# An antibody Fv on a mixed helix and strand surface of an OmpA family protein

## The surface the binder covers

The target is an OmpA family protein from Pseudomonadota, possibly a single domain of it. The binder, an antibody Fv, covers a patch where helices and strands meet. Much of the patch is hydrophobic, with arginines at one side and exposed backbone along a strand. Experimental measurements play no part here: the structures and the binding effects are all computational predictions, and whether any of these antibodies really binds is unknown.

Target sequence: MNLYVVCHTDNVGGYESNLSLSRARAEAVVAALVAQADIDRVRLVPAGVADLAPVASNATESGRAMNRRVELVAR

Starting Fv, heavy chain then light chain: VH: QVQLVESGAEVKKPGSSVKVSCKASGGTSNVYSISWVRQAPGRGLEWMGRFLHFFDKTNYAQNFPGRVTITADKSTSTVYMELRSLTSDDTAVYYCARAELGFYPYVWGQGTMVTVSS VL: AIRMTQSPSTLSASVGDRVTITCRASQTVGSKLAWYQQKPGKAPKLLIYDASSLESGVPSRFSGSGSGTEFTLTISSLQPDDFATYYCQQGGQGPPLTFGQGTRLEIK

Predicted structure:
Amino acid sequence: MNLYVVCHTDNVGGYESNLSLSRARAEAVVAALVAQADIDRVRLVPAGVADLAPVASNATESGRAMNRRVELVAR
Amino acid sequence: QVQLVESGAEVKKPGSSVKVSCKASGGTSNVYSISWVRQAPGRGLEWMGRFLHFFDKTNYAQNFPGRVTITADKSTSTVYMELRSLTSDDTAVYYCARAELGFYPYVWGQGTMVTVSS
Amino acid sequence: AIRMTQSPSTLSASVGDRVTITCRASQTVGSKLAWYQQKPGKAPKLLIYDASSLESGVPSRFSGSGSGTEFTLTISSLQPDDFATYYCQQGGQGPPLTFGQGTRLEIK
Repeated sequence: MNLYVVCHTDNVGGYESNLSLSRARAEAVVAALVAQADIDRVRLVPAGVADLAPVASNATESGRAMNRRVELVAR
Repeated sequence: QVQLVESGAEVKKPGSSVKVSCKASGGTSNVYSISWVRQAPGRGLEWMGRFLHFFDKTNYAQNFPGRVTITADKSTSTVYMELRSLTSDDTAVYYCARAELGFYPYVWGQGTMVTVSS
Repeated sequence: AIRMTQSPSTLSASVGDRVTITCRASQTVGSKLAWYQQKPGKAPKLLIYDASSLESGVPSRFSGSGSGTEFTLTISSLQPDDFATYYCQQGGQGPPLTFGQGTRLEIK
């Protein structure tokens, strides 16, 4: 089964910067899963979505912390 | 944010087992690890094993051969560590600690004191 | 498993001193090294991750450096609150995620 490794940012910074950052973090998560959890790399597809999918308000640090997250999503 | 709450202190007899719980709350990532680390009085930190959420993978330190089982209950967000065949050398504080993907624990439980005495 | 060796085992210093604690790995861990502070009766507290990155809320007098097999934790101006035991931990090759044996910092 193939998995998306989806990384999210909060709203601090610009959209293009956060898109690049979330993609880089997703690639790092893939590397960690391969190295430390022995997950087959071909199962993992990194994806960065910047701040486009918040789960909490970006108006508070508590909410921003919740938005900075990693989600594994079945394809 | 993320909090880890461990079960209460235990007094055990040699030869018995102990099962310590670690309940997690507050996190929004669906992938992370829970490590178990113990510390005997006056001694250093000893990594015992870890559970990788999502993949349900466990890894154990080799110095506890066959004695440690780490399990999880997803419905309660709780990870358990069971240590069997206790001796007085197992007297220690047992910590759970959370890290993203086997990286560095950034949140620790308060510790569970397990005392093994006859 | 990768062995982690800290030096010194005990360090005595005065308030205001610059102190350095060293951690050596038996094989490369890249930059995957963390430093923790532990006070008596308390859980460890993360100070530095990825060798040199300061954890949120940690005073800027703490810094980390190094890569590969040799790493240092530096406190630039020692404060009374810094009396504690310090541990390194490696995560560079996956489990086991071993700790150094600890360095006890005593304030004169």

Binder residues carry the prefix H: or L: and are numbered sequentially along each chain; target residues have no prefix. In the starting model, CDR-H1 runs beside Arg69 to Leu72, CDR-H2 covers Leu3, Leu33, Ile39 and Leu72, CDR-H3 reaches the helix residues Val29, Ala32 and Gln36, and CDR-L3 meets Gln36. Each candidate below is built from the reference, the best design so far, and replaces it only if it is predicted to bind better.

## CDR-H1 and CDR-H2 along the strands

The first candidate carries H:Thr28Ser/H:Phe54Leu/H:Lys57Tyr. H:Thr28 packs against Met66 and Arg69, and its side chain hydrogen-bonds to the backbone of Met66. H:Phe54 lies on Leu3 and Leu72, while the H:Lys57 side chain hydrogen-bonds to the backbone of Ala37. The candidate comes out far behind in the prediction, so the reference stays. The model finds no reliable placement for it, so there are no new contacts to read. Leucine offers less surface than phenylalanine to Leu3 and Leu72, which may contribute, but the three edits cannot be separated.

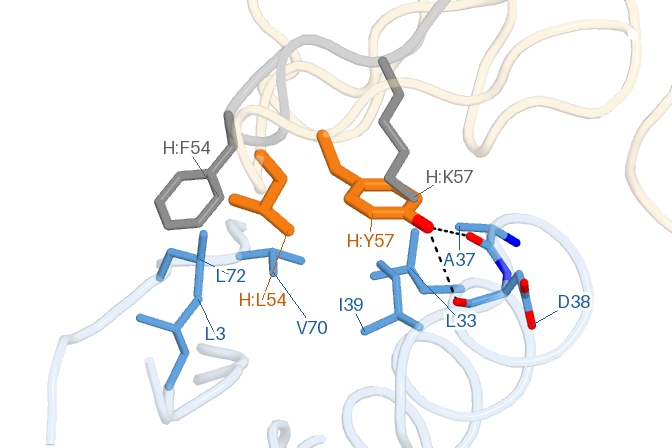
Close-up of H:Phe54Leu and H:Lys57Tyr, with the old side chains gray, the new ones orange and target residues Leu3, Leu33, Ala37, Asp38, Ile39, Val70 and Leu72 blue. Throughout, dashed lines are the polar contacts of just the one model drawn; only those that persist from model to model count as bonds in the text.

## CDR-H3 and CDR-L3 over the helices

The next edits are H:Ala99Arg/H:Glu100Asp/L:Gln93Ile. None of the three original residues has a steady contact with the target. This candidate is superior by the score and becomes the reference. L:Ile93 now packs on Ala32 and Gln36, a plausible gain from swapping a polar side chain for a hydrophobic one. H:Arg99 and H:Asp100 still touch nothing, yet their neighbors shift: the H:Gly102 backbone hydrogen-bonds to Arg25, and H:Phe103 leaves Gln36 for Arg25 and Arg68. The L:Gly91 backbone bond to Gln36 is lost. The credit belongs to the set.

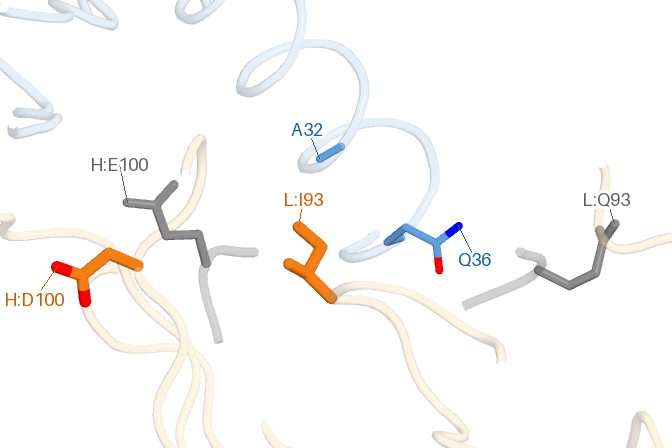
Close-up of L:Gln93Ile and H:Glu100Asp near target residues Ala32 and Gln36, with the old binder laid onto the new pose.

## CDR-H1 beside Val70, and CDR-L3 beside Gln36

H:Asn30Tyr/L:Ile93Ala/L:Pro95Gly comes next. H:Asn30 pairs backbone to backbone with Val70, packs on Glu71 and Leu72, and uses its side chain to hydrogen-bond to the backbone of Leu72. L:Ile93 has its new packing on Ala32 and Gln36, and L:Pro95 only grazes Gln36. Computed binding goes down sharply, and the reference is kept. No dependable pose emerges. One likely factor is the loss of the asparagine side chain's bond to Leu72; the smaller L:Ala93 may also matter.

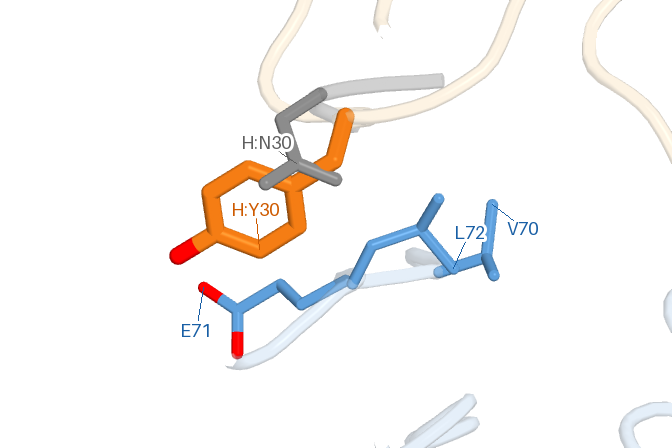
Close-up of H:Asn30Tyr beside target residues Val70, Glu71 and Leu72, with the variant laid onto the earlier design's pose.

H:Ser29Ala/L:Gly94Pro tests the neighboring serine, which packs on Val70 and whose side chain hydrogen-bonds to that residue's backbone. L:Gly94 makes only marginal contact with Gln36. The pair is predicted to be very harmful, and the reference is unchanged. The binding mode is again unresolved. Alanine has no hydroxyl with which to keep the bond to Val70, a probable part of the loss, though L:Gly94Pro is not ruled out.

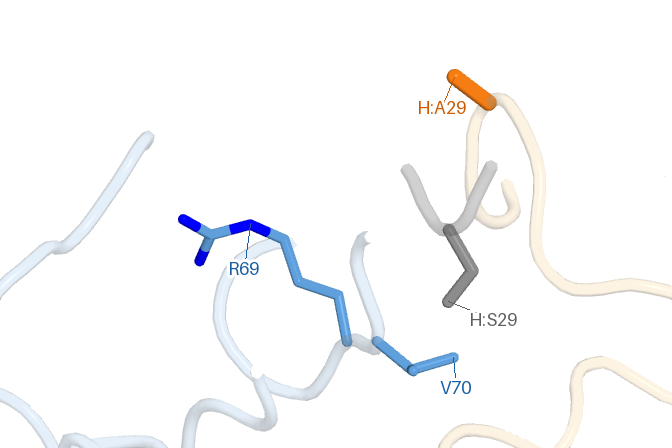
Close-up of H:Ser29Ala beside target residues Arg69 and Val70, with the variant laid onto the earlier design's pose.

## CDR-H3 from Val29 to Arg25

In H:Phe54Leu/H:Leu101Tyr, one edit returns to the phenylalanine on Leu3 and Leu72, and the other changes H:Leu101, which packs on Val29 and Leu33. The candidate is inferior by a wide margin, leaving the reference in place. Its placement is too uncertain to give contacts. Tyrosine is larger and more polar than leucine, so it may suit this hydrophobic spot poorly, but the H:Phe54 edit could be just as costly.

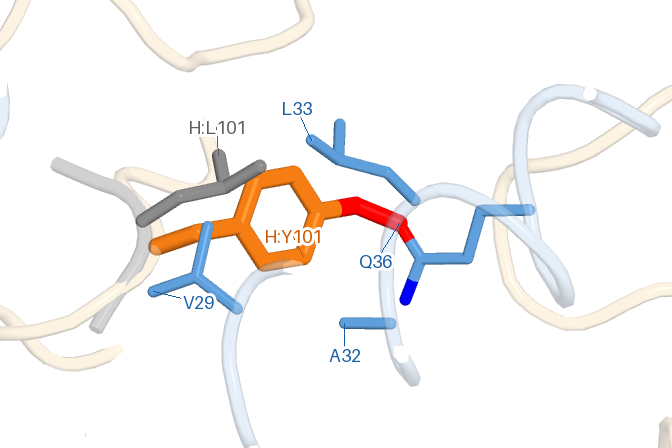
Close-up of H:Leu101Tyr near target residues Val29, Ala32, Leu33 and Gln36.

H:Ser29Glu/H:Gly102Ser/L:Gly91Leu combines three loops. H:Ser29 has its bond and packing at Val70, the H:Gly102 backbone bonds to Arg25, and L:Gly91 has no steady contact. Together the edits are predicted to diminish binding greatly, and the reference holds. H:Glu29 keeps the bond to the Val70 backbone and also packs on Arg69, while L:Leu91 gains a backbone bond to Gln36. Against that, H:Ser102 loses the bond to Arg25, H:Asn30 loses its backbone pairing with Val70, H:Thr28 loses Arg69 and H:Phe103 loses Arg68. The losses around the edits probably outweigh the gains.

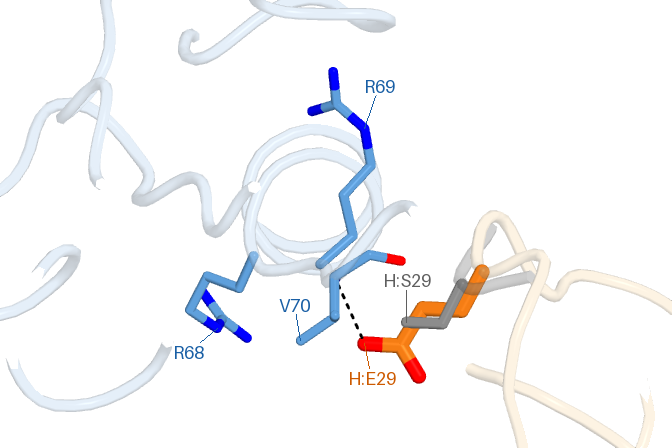
Close-up of H:Ser29Glu near target residues Arg68, Arg69 and Val70.

H:Ser29Asp/H:Val31Pro stays in CDR-H1, where H:Ser29 bonds to the Val70 backbone and H:Val31 packs on Val70 and Leu72. Computed binding falls steeply, so the reference remains. The model offers no firm pose. Aspartate puts a negative charge where a small neutral side chain sat, which may be unwelcome; the share due to proline is unknown.

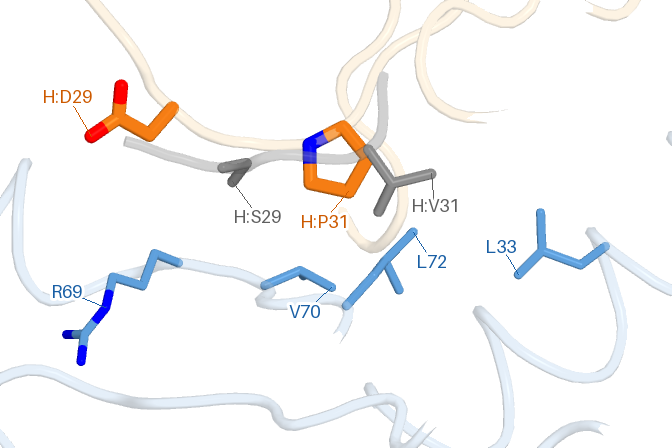
Close-up of H:Val31Pro and H:Ser29Asp near target residues Leu33, Arg69, Val70 and Leu72.

H:Lys57Ala/H:Leu101Tyr brings tyrosine back at H:101, with a different partner. In the reference H:Lys57 packs on Ala37, and H:Leu101 still covers Val29 and Leu33. This one also ends far behind in the prediction and is set aside. No trustworthy contacts can be listed. The result fits a poor match between tyrosine and the hydrophobic site, although alanine also shortens the side chain at Ala37.

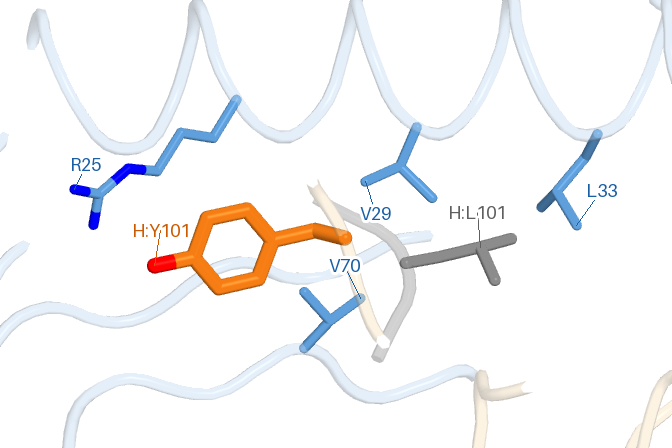
Close-up of H:Leu101Tyr near target residues Arg25, Val29, Leu33 and Val70.

H:Asn30Asp/H:Gly102Asn/H:Phe103Tyr alters three contact residues. H:Asn30 holds Val70 and Leu72, the H:Gly102 backbone bonds to Arg25, and H:Phe103 packs on Arg25, Arg68, Arg69 and Val70. The score drops heavily, and the reference carries on. Where the variant would sit is unclear. Aspartate loses the asparagine's neutral amide, a possible cause, but nothing here isolates it from the two CDR-H3 edits.

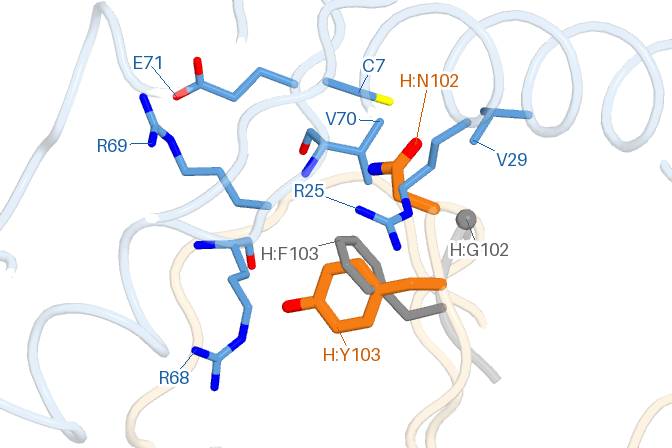
Close-up of H:Phe103Tyr and H:Gly102Asn near target residues Cys7, Arg25, Val29, Arg68, Arg69, Val70 and Glu71, with the variant laid onto the earlier design's pose.

## The light chain, near the target and away from it

L:Gly30Asp/L:Pro96Arg changes two light-chain residues that have no steady contact with the target. The pair is predicted to boost binding and is carried forward as the new reference. Neither L:Asp30 nor L:Arg96 touches the target, and L:Ile93 even gives up its packing on Ala32. The contacts do not explain the gain.

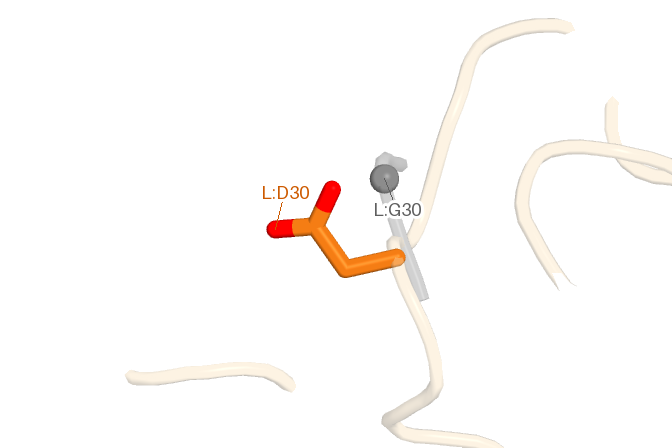
Close-up of L:Gly30Asp, with no target residue close enough to be drawn.

H:Ser29Ala/L:Pro95Val repeats the alanine with a new partner. H:Ser29 still bonds to and packs on Val70, and L:Pro95 brushes Gln36. Binding is predicted to be much weaker, and the reference is retained. L:Val95 does pack on Gln36, but H:Ala29 has only slight contact with Arg69 and Val70. H:Thr28 also loses Arg69, and H:Asn30 loses its backbone pairing with Val70. The missing serine hydroxyl may loosen this whole stretch.

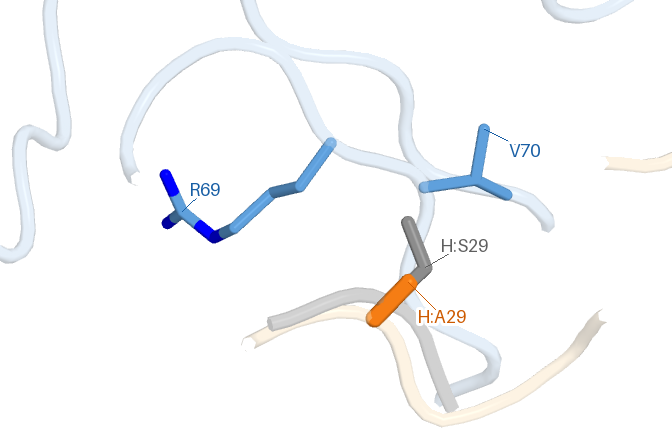
Close-up of H:Ser29Ala near target residues Arg69 and Val70.

## The hydrophobic center and its edges

H:Phe55Gly/H:Lys57Tyr/H:Leu101Phe reaches the middle of the patch. H:Phe55 packs on Leu3, Leu33, Ala37, Ile39 and Leu72; H:Lys57 packs on Ala37; H:Leu101 covers Val29, Ala32 and Leu33. The candidate is far inferior by the score, and the reference stands. It has no settled pose. Glycine removes the entire aromatic side chain from the hydrophobic center, a likely cost, with the other two edits possibly adding to it.

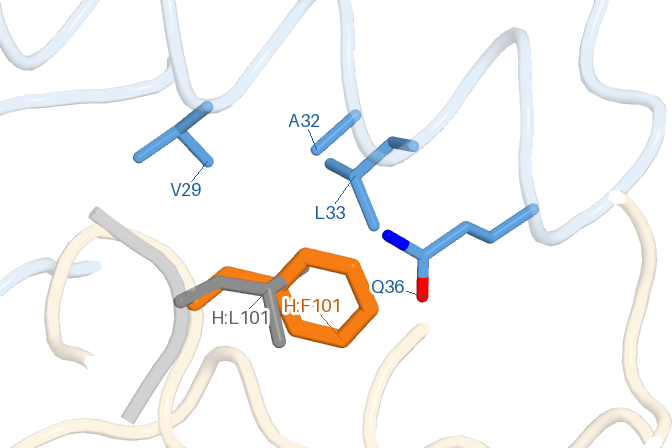
Close-up of H:Leu101Phe near target residues Val29, Ala32, Leu33 and Gln36.

H:Asn30Asp/H:Phe103Met pairs the earlier aspartate with a flexible, non-aromatic residue in place of the phenylalanine on Arg25, Arg68, Arg69 and Val70. H:Asn30 again starts with its bonds to Val70 and Leu72. The prediction is strongly unfavorable, and the reference does not change. The complex cannot be placed with confidence. Methionine lacks the aromatic ring that lies against the arginines, which may hurt, but H:Asn30Asp is an equal suspect.

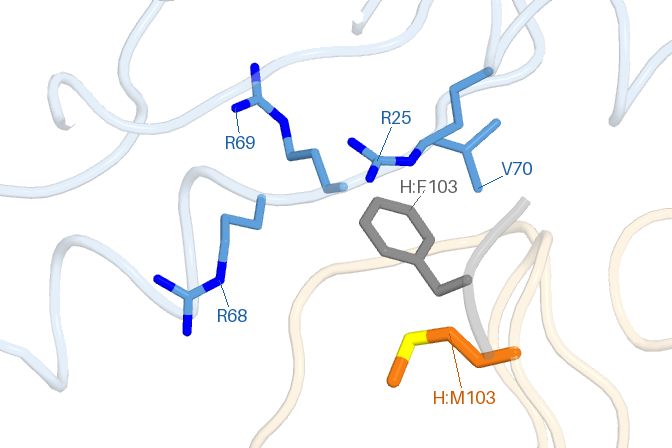
Close-up of H:Phe103Met near target residues Arg25, Arg68, Arg69 and Val70, with the variant laid onto the earlier design's pose.

H:Phe54Tyr/H:Leu101Val makes two conservative changes, at the residue on Leu3 and Leu72 and at the one on Val29, Ala32 and Leu33. It comes out behind in the prediction, by a clear but not extreme margin, and is not adopted. H:Tyr54 keeps both contacts. H:Val101 keeps Val29 and Leu33 but loses Ala32, as its smaller size might suggest, and the H:Gly102 backbone bond to Arg25 disappears.

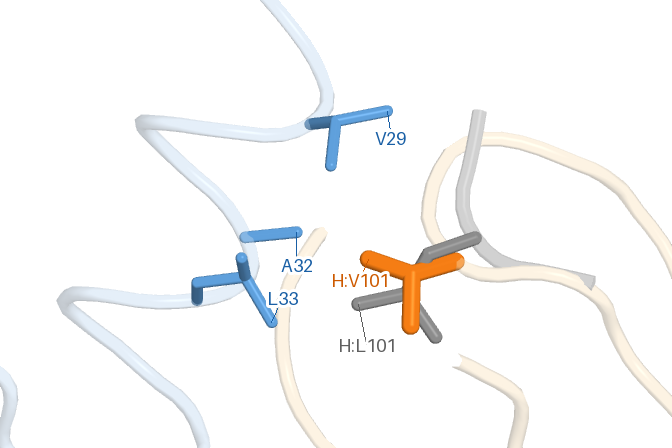
Close-up of H:Leu101Val near target residues Val29, Ala32 and Leu33.

H:Thr28Ser/H:Gly102Leu joins the residue at Met66 and Arg69 to the glycine whose backbone bonds to Arg25. The candidate is predicted to be harmful, again to a moderate degree, and the reference stays. H:Ser28 preserves every contact of the threonine. H:Leu102 packs on Ala28, Val29 and Ala32, but the bond to Arg25 is gone and H:Phe103 loses Arg68 and Arg69. The bulkier H:Leu102 probably disturbs the arginine side of the interface.

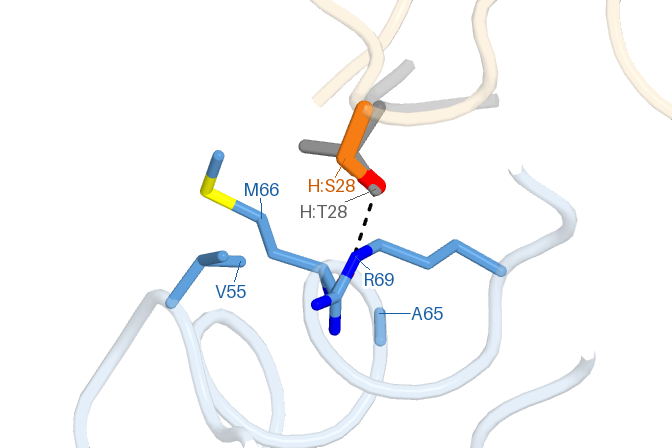
Close-up of H:Thr28Ser near target residues Val55, Ala65, Met66 and Arg69.

H:Asn30Phe/H:Ser33Thr/L:Pro95Phe changes one major contact residue and two that barely reach Gln36. Computed binding goes down by a large amount, and the candidate is dropped. H:Phe30 keeps the backbone pairing with Val70 and the packing on Glu71 and Leu72, but it cannot make the side-chain bond to the Leu72 backbone. That lost bond is a reasonable explanation. H:Thr33 and L:Phe95 gain little, and H:Ser29 no longer packs on Val70.

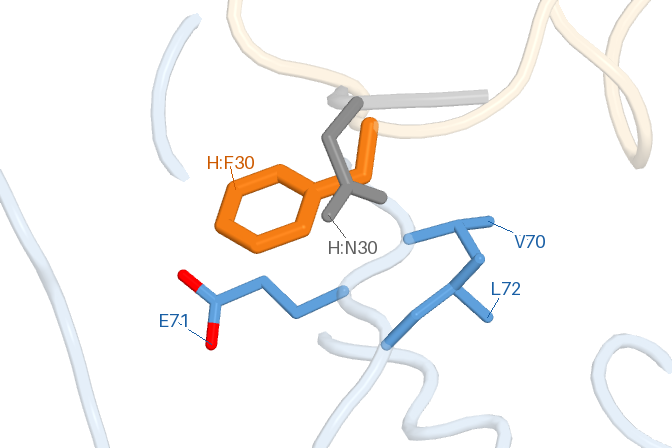
Close-up of H:Asn30Phe near target residues Val70, Glu71 and Leu72.

H:Lys57Gln/H:Leu101Ala trims the residue at Ala37 and the one on Val29, Ala32 and Leu33. The result is far behind the reference, which is kept. The binder now sits differently on the target: H:Gln57 has no steady contact, and H:Ala101 packs on Val49 and Leu52. Alanine's small side chain may be too little to hold the original site, but the double edit leaves this open.

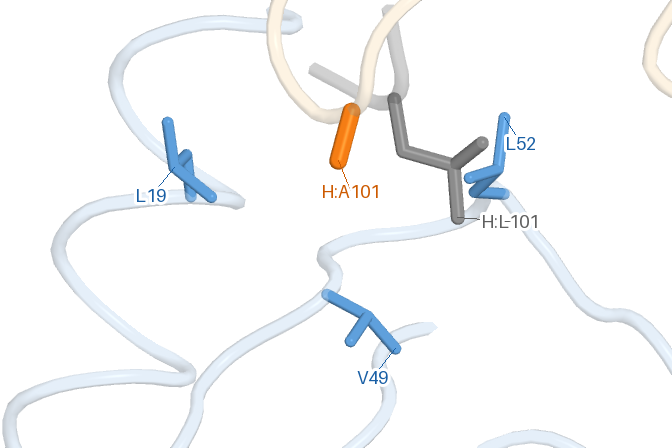
Close-up of H:Leu101Ala near target residues Leu19, Val49 and Leu52, with the old binder laid onto the new pose.

## The resulting interface

The overall best design is the reference that came from L:Gly30Asp/L:Pro96Arg. It also carries H:Ala99Arg/H:Glu100Asp/L:Gln93Ile, and it is predicted to bind far better than the starting Fv.

Final Fv, heavy chain then light chain: VH: QVQLVESGAEVKKPGSSVKVSCKASGGTSNVYSISWVRQAPGRGLEWMGRFLHFFDKTNYAQNFPGRVTITADKSTSTVYMELRSLTSDDTAVYYCARRDLGFYPYVWGQGTMVTVSS VL: AIRMTQSPSTLSASVGDRVTITCRASQTVDSKLAWYQQKPGKAPKLLIYDASSLESGVPSRFSGSGSGTEFTLTISSLQPDDFATYYCQQGGIGPRLTFGQGTRLEIK

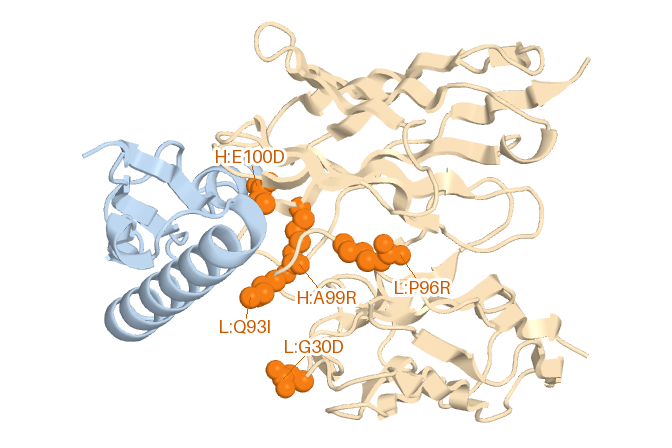
The whole final complex, with the target pale blue, the binder pale orange and the side chains that differ from the start shown as orange spheres.

## What this target wants from a binder

The predictions favor a CDR-H1 that follows the strand from Arg69 to Leu72 with small, neutral, polar side chains. At H:29, serine is preferred over alanine, aspartate and glutamate; at H:30, asparagine is preferred over tyrosine, phenylalanine and aspartate. Every one of those replacements was tested alongside other edits, so the pattern is suggestive rather than proven. H:Thr28Ser preserves its contacts in the one model that shows them, and its own effect is unresolved.

The hydrophobic center around Leu3, Leu33, Ile39 and Leu72 appears to want aromatic residues at H:54 and H:55. At H:101, leucine is favored for Val29, Ala32 and Leu33: tyrosine, phenylalanine and alanine all appear in large losses, and valine in a more moderate one. H:Lys57 is best left alone for now, since tyrosine, alanine and glutamine there occur only in losing combinations.

Near Arg25, Arg68 and Arg69, the safer choice is glycine at H:102 and phenylalanine at H:103. On the light chain, a hydrophobic isoleucine at L:93 is favored beside the helix, while changes at L:95 have not been separated from damaging partners. Finally, residues away from the contacts deserve attention: L:Gly30Asp/L:Pro96Arg helps in the prediction without touching the target, for reasons the model does not reveal.